The target is a Staphylococcus sigma-70 family RNA polymerase sigma factor.

Target sequence: MNYDKATLRKFILNYHSIQKNDEVSDNNDNLDDFFEINNQEETNLFDENNIEEVIFYNELENIVERVGTDKEYFIFILLTEGYSYKEIGDVFNVTAGRIGQMFNNLLEKLS

Starting nanobody, numbered sequentially rather than by an antibody scheme: QVQLQESGGGLVQAGGSLRLSCAASGRTSRILIMGWYRQAPGKEREFVATILSAGKTYYADSVKGRFTISRDNAKNTVYLQMNSLKPEDTAVYYCAASRFVNIRLFGRVPSEYQYWGQGTQVTVSS

Backbone model:
């Protein structure tokens, strides 16, 4: 319920890792090992941790859209998709450090 | 579901101008990218311009300096100001939108878009 800034930062920066199983590379030569890992977790088709994290993400996304600037919202979305500060900074022609500052300002609005 | 409705097309003399509009309706929150594509008869759909919700724009080389894309995020509306029109600009112009963005492609490939309008005809006579 009550999340501090560090908890929010960890969630946002690691959310893309929850989605890795959905992002199968077409160029992955060892796709069978990838499927074997997923198949041994049949109950994970209904993974309660992923469900709870997706629910929290959706609520957090709504809050960010409401309280953040358009750029802060864009940064939030890209971070949850796994893009680096540098990659995002290149979009806005600013440094990775500036992206980090903007992300921190957004976290202050959320905490 | 998002619906896109283009307007502003028509017939214009070479050298003239037109302004296209595309309004998004339905569930329009979180639309990160909007853009314009065009398709002439017998050709594939061609990238024209795109704009991110954060304001960054990209243009096809064939329209740089002549076309300007802009966006009103509050209205989820995108505009294409087309100046110095040429007969080769004749096409059906399609508005496109997505709630996702690939920052390496920036909406320059049609498969990146979730939603498409029905198109508006632009005809430039010589």
């Amino acid at each position: 319920m009550n999340y501090d800034k560090a908890t929010l930062r960890k969630f946002i920066l690691n959310y893309h890792s929850i989605q890795k199983n959905d992002e199968v590379s077409d160029n992955n030569d060892n796709l069978d090992d990838f499927f074997e890992i997923n198949n041994q977790e049949e109950t994970n088709l209904f993974d309660e941790n992923n469900i709870e994290e997706v629910i929290f993400y959706n609520e957090l996304e709504n809050i960010v859209e409401r309280v953040g600037t358009d750029k802060e919202y864009f940064i939030f979305i890209l971070l949850t998709e796994g893009y680096s500060y540098k990659e995002i900074g290149d979009v806005f022609n600013v440094t990775a450090g500036r992206i980090g500052q903007m992300f921190n300002n957004l976290l202050e609005k959320l905490s | 579901q998002v619906q896109l409705q283009e307007s502003g097309g028509g017939l214009v003399q070479a050298g003239g101008s037109l302004r296209l509009s595309c309004a998004a309706s339905g569930r329009t929150s979180r639309i990160l990218i909007m853009g314009w594509y065009r398709q002439a008869p017998g050709k594939e759909r061609e990238f024209v311009a795109t704009i991110l919700s954060a304001g960054k724009t990209y243009y096809a080389d064939s329209v740089k300096g002549r076309f300007t894309i802009s966006r009103d995020n509050a209205k989820n509306t995108v505009y294409l100001q087309m100046n110095s029109l040429k007969p080769e600009d004749t096409a059906v112009y399609y508005c496109a939108a997505s709630r996702f963005v690939n920052i390496r492609l920036f909406g320059r490939v049609p498969s990146e878009y979730q939603y498409w309008g029905q198109g508006t005809q632009v005809t430039v006579s010589s």

Every structure and change in binding described here is computed, not measured.

## Variant 1

Q: The starting design is the first incumbent. Its pose is uncertain, so its CDR3 residue F100 has no assignable contacts. Say whether F100→N raises predicted binding.

A: It doesn't; it lowers it. The variant cannot be placed reliably either, so contacts offer no explanation.

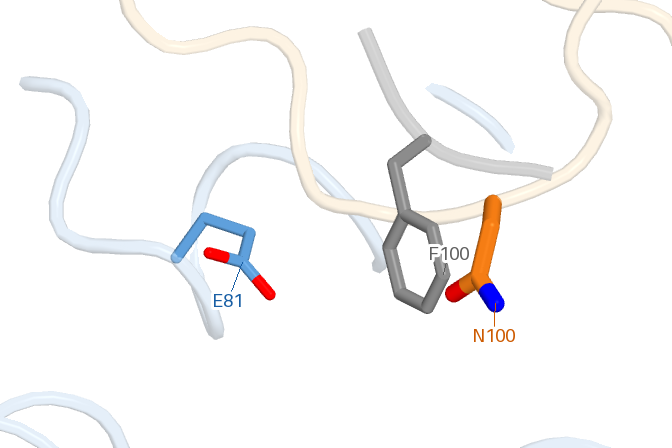
F100→N with target E81, showing the old side chain in gray, the new in orange and target residues in blue. Dashes in these pictures mark polar contacts in a single prediction; some don't hold up in repeat predictions, and the text doesn't count them.

## Variant 2

Q: Binder S53, in CDR2, likewise has no established partners. Predict the consequence of S53→H for target engagement.

A: Probably no change. The pose stays uncertain with the larger histidine, and serine is retained.

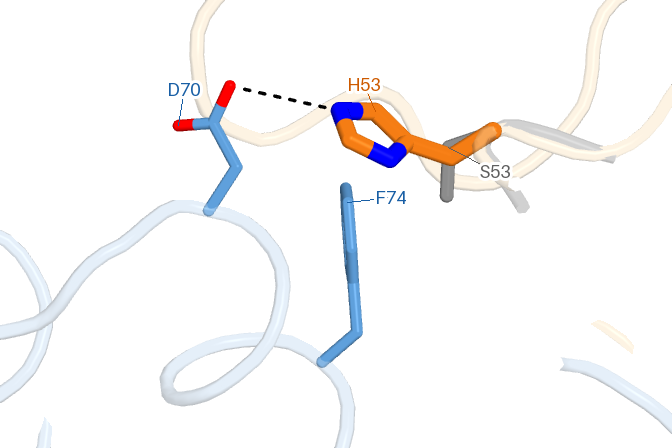
S53→H with target D70 and F74, the old binder overlaid on the new pose.

## Variant 3

Q: Binder L32 lies in CDR1, its contacts unresolved. Up, down, or flat: predicted binding after L32→E?

A: Down. No dependable pose emerges, so any penalty for replacing a hydrophobic side chain with a charged one is conjecture.

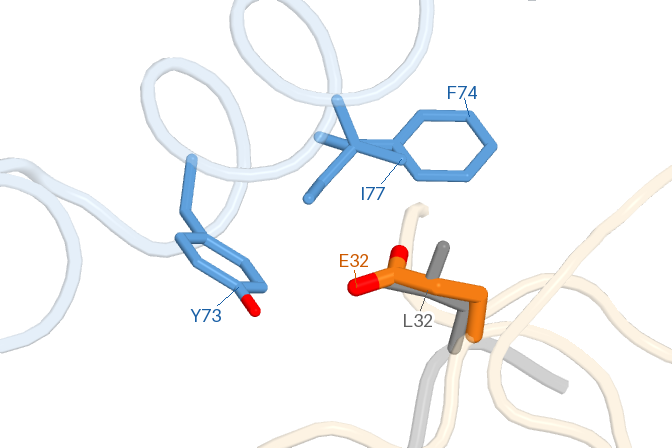
L32→E with target Y73, F74 and I77.

## Variant 4

Q: Does L32→Y, which puts an aromatic ring at the same binder position, leave predicted binding intact?

A: No, it impairs it. Placement remains uncertain, though the two substitutions together suggest a preference for a moderately sized aliphatic residue.

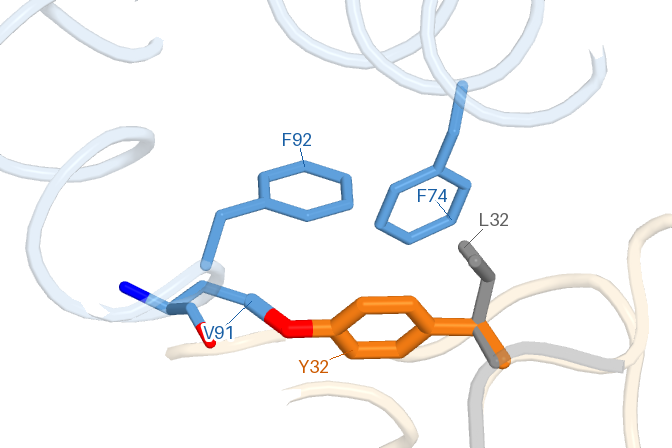
L32→Y with target F74, V91 and F92, the old binder overlaid on the new pose.

## Variant 5

Q: Binder K56, in CDR2, has no reliably modelled contacts. Is the K56→P variant predicted to bind worse than the incumbent?

A: No, it's far better. The binder now adopts a well-defined pose, with P56 against target V91 and F92. Proline's compact, nonpolar ring probably suits this hydrophobic patch better than a charged lysine, and it may also stiffen the loop. This variant becomes the incumbent.

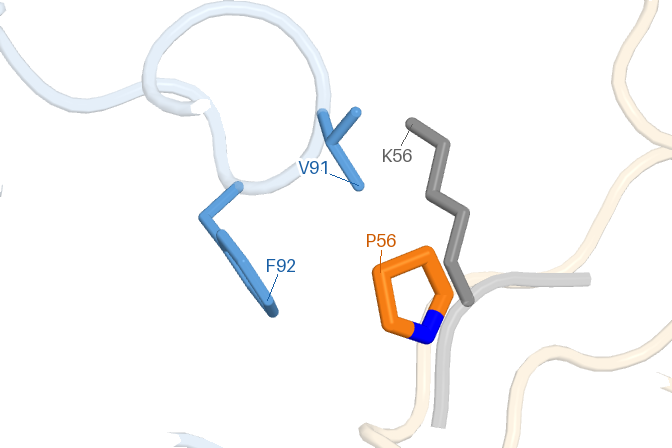
K56→P with target V91 and F92.

## Variant 6

Q: Binder P56 rests on target V91 and F92. Say whether P56→L raises predicted binding.

A: It doesn't; it lowers it sharply. Leucine touches the same pair, but binder R30 loses its packing against target E65 and Y73, and binder N102 loses a hydrogen bond to target Y83. Hydrophobicity alone seems insufficient: proline's shape or backbone constraint may help seat the whole interface.

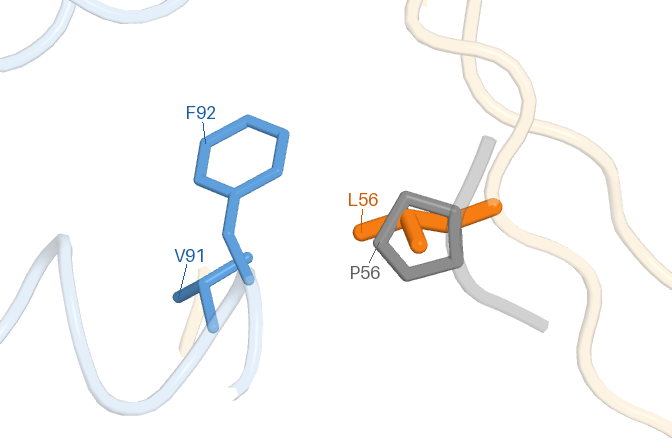
P56→L with target V91 and F92.

## Variant 7

Q: Binder L52, in CDR2, lies against target F74. Predict the consequence of L52→W for target engagement.

A: Weaker engagement is expected. Tryptophan reaches target V91 as well as F74, and binder Y58 gains a hydrogen bond to the V91 backbone. Binder I103 gains contact with target I88 and hydrogen-bonds through its own backbone to target Y83. However, binder V101 and I103 both leave target F74. The bulky indole may displace CDR3 from that ring, costing more than the additions repay.

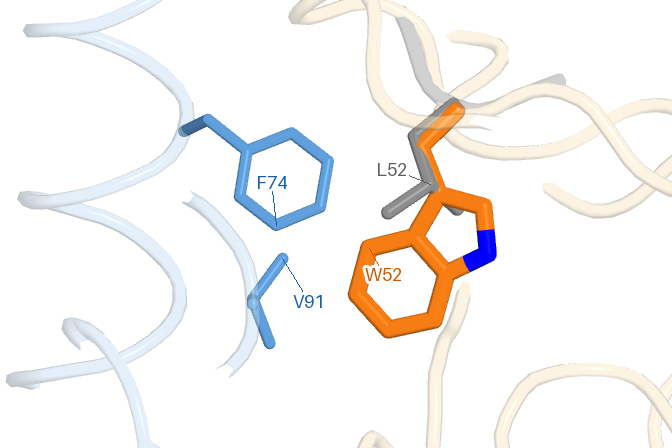
L52→W with target F74 and V91.

## Variant 8

Q: Binder A54, in CDR2, touches target F74 and F92. Up, down, or flat: predicted binding after A54→P?

A: Up. Proline keeps both aromatic partners and adds target K71. Its extra carbons probably fill the site more fully while restraining the loop. The mutation joins K56→P in the incumbent.

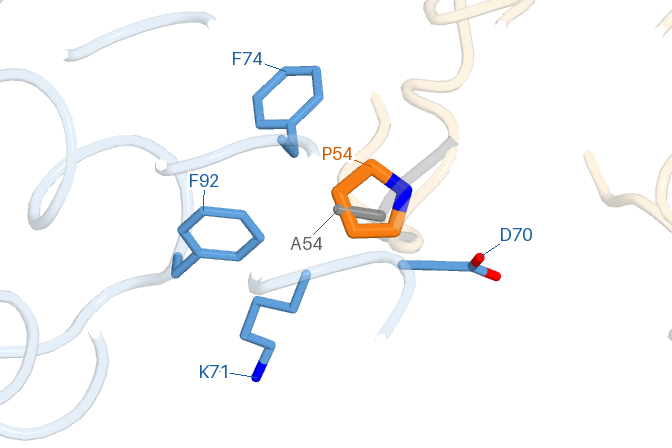
A54→P with target D70, K71, F74 and F92.

## Variant 9

Q: Binder I103, in CDR3, nestles among target F74, L78, Y83, E87 and V91. Does I103→F leave predicted binding intact?

A: No, it impairs it severely, and the binder can no longer be placed with confidence. Both residues are hydrophobic, so the likely problem is fitting a larger, flat ring into a space that suits branched isoleucine.

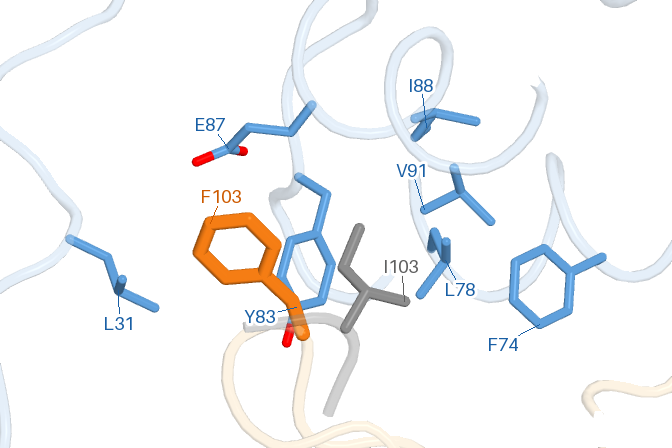
I103→F with target residues including F74, L78, Y83, E87, I88 and V91.

## Variant 10

Q: Binder R30, in CDR1, lies against target E61, E65 and Y73, forms salt bridges with both glutamates and hydrogen-bonds to target N62. Is the R30→I variant predicted to bind worse than the incumbent?

A: Yes, far worse. Isoleucine only grazes E61, E65 and Y73. Binder R27 takes over the salt bridges and hydrogen bond, but binder P56 loses target F92 and binder I103 loses target F74. Reaching the acidic patch from position 27 may pull the binder off its hydrophobic footing.

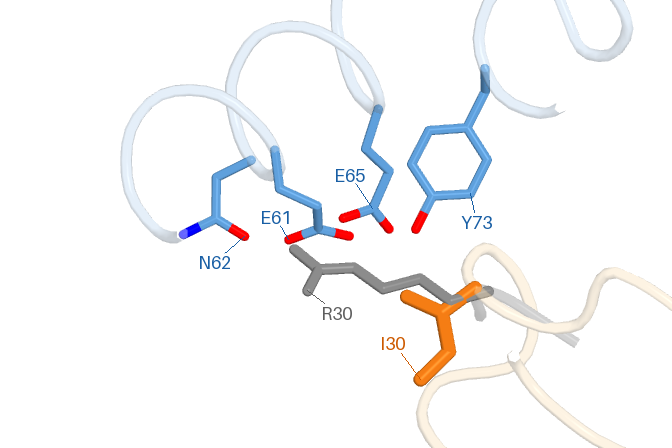
R30→I with target E61, N62, E65 and Y73.

## Variant 11

Q: The incumbent still pairs its R30 with target E61 and E65. Say whether R30→L raises predicted binding.

A: It doesn't; it lowers it greatly, and the pose becomes unreliable. Like isoleucine, leucine lacks the reach and positive charge that this acidic patch appears to need.

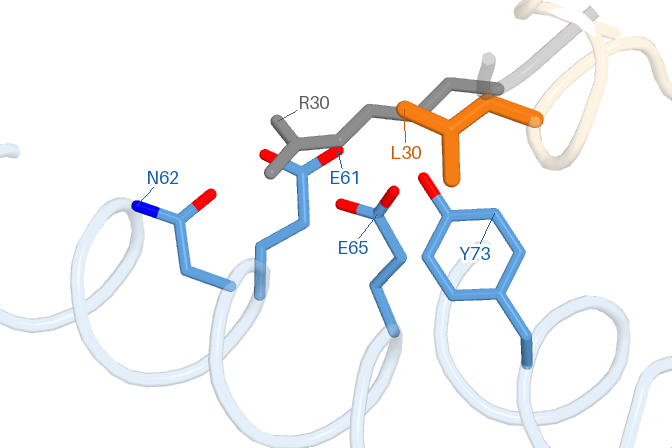
R30→L with target E61, N62, E65 and Y73.

## Variant 12

Q: Binder F106, in CDR3, contacts target V91. Predict the consequence of F106→L for target engagement.

A: Stronger engagement is predicted. Leucine makes no consistent contact with the target, so direct interactions do not explain the gain. Perhaps a smaller side chain lets CDR3 settle more comfortably. F106→L is carried forward with both prolines.

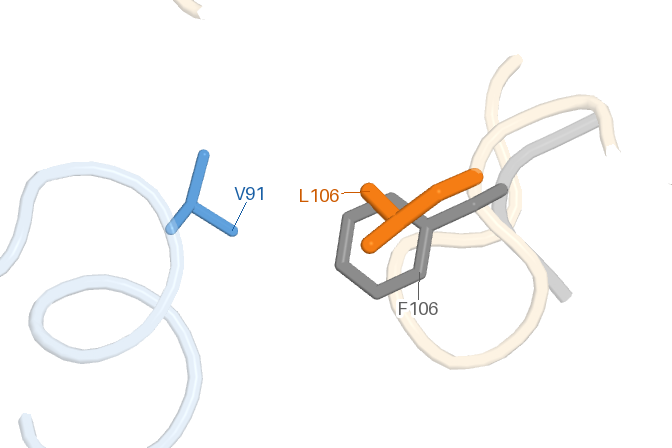
F106→L with target V91.

## Variant 13

Q: Binder S29, in CDR1, just brushes target E65. Up, down, or flat: predicted binding after S29→F?

A: Down. Phenylalanine also only skims E65. Binder N73 gains a hydrogen bond to target D70, but binder R30 loses its hydrogen bond to target N62 and its salt bridge to E65. The ring probably disturbs the neighboring arginine while contributing little itself.

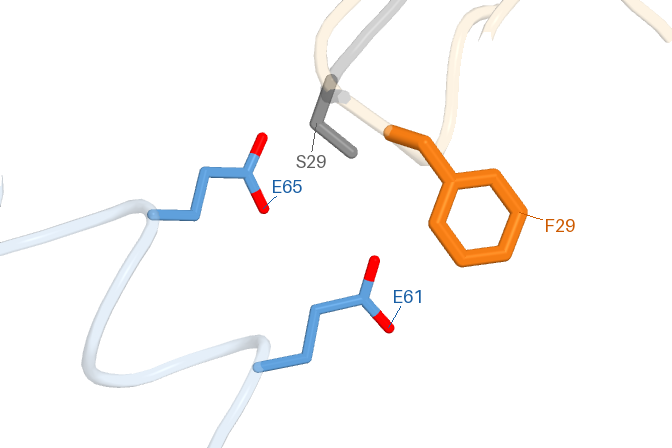
S29→F with target E61 and E65, the old binder overlaid on the new pose.

## Variant 14

Q: Binder R30 engages target E61, N62, E65 and Y73. Does R30→K leave predicted binding intact?

A: Yes, essentially untouched. Lysine preserves the packing, the E61 salt bridge and the N62 hydrogen bond, giving up only the bridge to E65. Set beside isoleucine and leucine, this suggests that a long, positive side chain matters more than having both bridges. The incumbent keeps arginine.

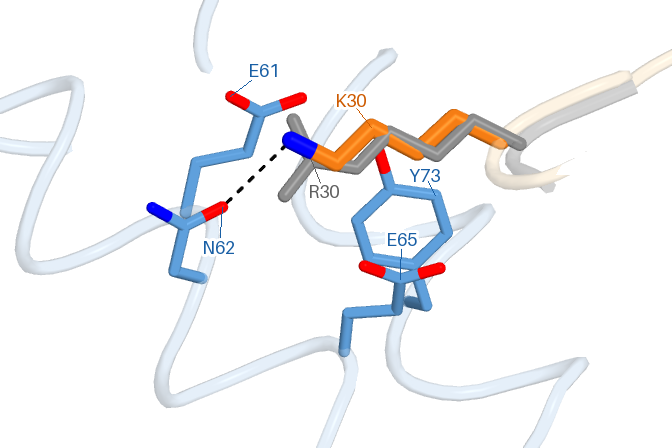
R30→K with target E61, N62, E65 and Y73.

## Variant 15

Q: Binder S29 has only glancing contact with target E65. Is the S29→K variant predicted to bind worse than the incumbent?

A: No, they're comparable. Lysine lies against E65 without forming a salt bridge. Its flexible chain is probably accommodated with little cost or benefit, and serine stays.

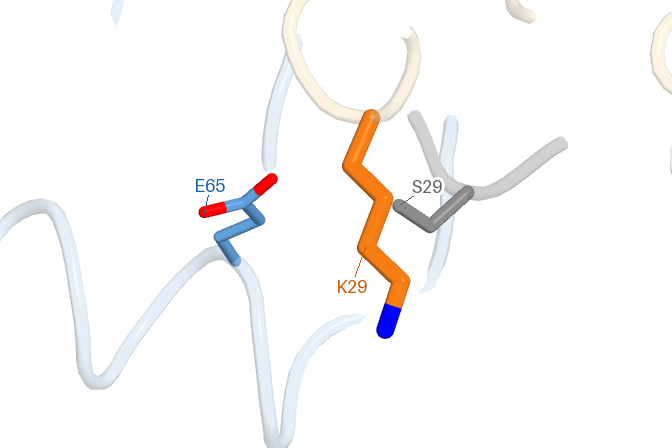
S29→K with target E65.

## Variant 16

Q: Binder P54 sits against target K71, F74 and F92. Say whether P54→E raises predicted binding.

A: It doesn't; it lowers it steeply. Glutamate keeps those partners but also presses against target D70, bringing two negative charges together. Binder P56 loses target F92, although binder S29 gains a hydrogen bond to target E65. Repulsion and the loss of proline's rigidity are plausible causes.

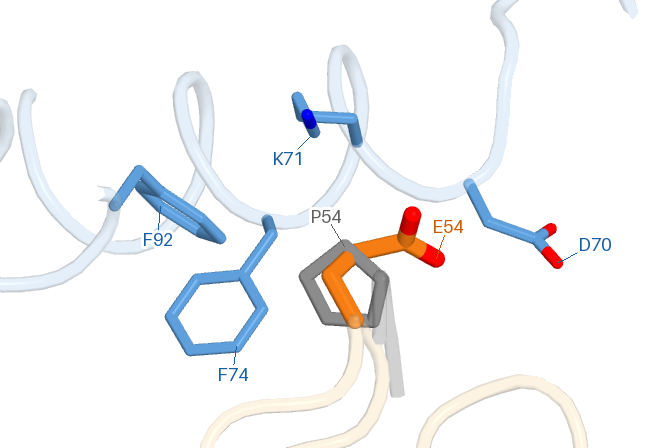
P54→E with target D70, K71, F74 and F92.

## Variant 17

Q: In the current incumbent, I103 contacts target L78, Y83, E87, I88 and V91. Predict the consequence of I103→R for target engagement.

A: Much weaker engagement is expected, and no trustworthy pose remains. Despite nearby E87, the site is mostly hydrophobic and probably cannot house a long, charged side chain. As with phenylalanine, size may contribute.

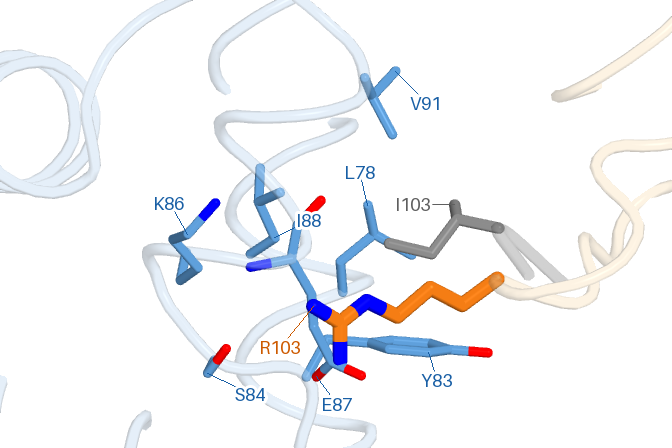
I103→R with target residues including L78, Y83, E87, I88 and V91, the variant overlaid on the earlier design's pose.

## Variant 18

Q: Binder S29 still lies at the fringe of target E65. Up, down, or flat: predicted binding after S29→P?

A: Down. Proline has no lasting target contact. Binder R30 gains a salt bridge to target D70 but loses its packing and bridge with target E61, along with its hydrogen bond to target N62. Constraining the backbone here probably redirects the arginine.

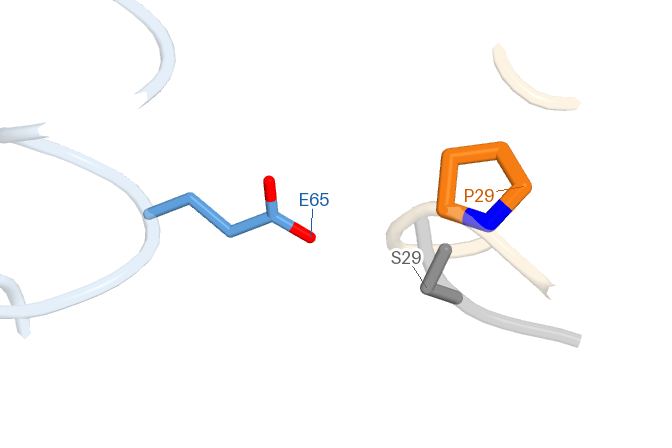
S29→P with target E65.

## What the predictions favor

The best design carries K56→P, A54→P and F106→L. It has a confidently modelled interface and is predicted to bind far better than the start.

Final sequence: QVQLQESGGGLVQAGGSLRLSCAASGRTSRILIMGWYRQAPGKEREFVATILSPGPTYYADSVKGRFTISRDNAKNTVYLQMNSLKPEDTAVYYCAASRFVNIRLLGRVPSEYQYWGQGTQVTVSS

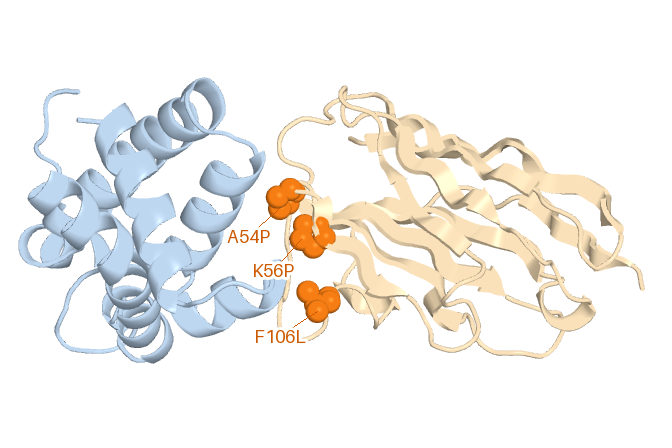
The final complex, with the target pale blue, the binder pale orange and side chains that differ from the start as orange spheres.

The predictions favor compact nonpolar side chains over the target's hydrophobic helical surface. Binder L32 covers target Y73, F74 and I77, while binder L52 and V101 also meet F74. Proline is the preferred residue among those tried at binder positions 54 and 56, both touching target F92. Binder I103 fits among target L78, Y83, E87, I88 and V91. At binder position 106, leucine is favored over phenylalanine despite making no steady contact.

Around this core, the models pair positive side chains with the target's acids. Binder position 30 favors arginine or lysine facing target E61 and E65. Binder framework residue K75 forms a salt bridge with target D70, and binder R104 forms one with target E87 while resting on Y83, although no variant tests either binder position.

The predictions disfavor large aromatics at binder positions 32, 52 and 103, glutamate at 32 or 54, arginine at 103, leucine at 56, and aliphatic replacements at 30. Asparagine at 100 also fares worse, though it is tried only in the starting design. Position 29 accepts serine or lysine, whereas phenylalanine and proline appear to unsettle the charged anchor beside it.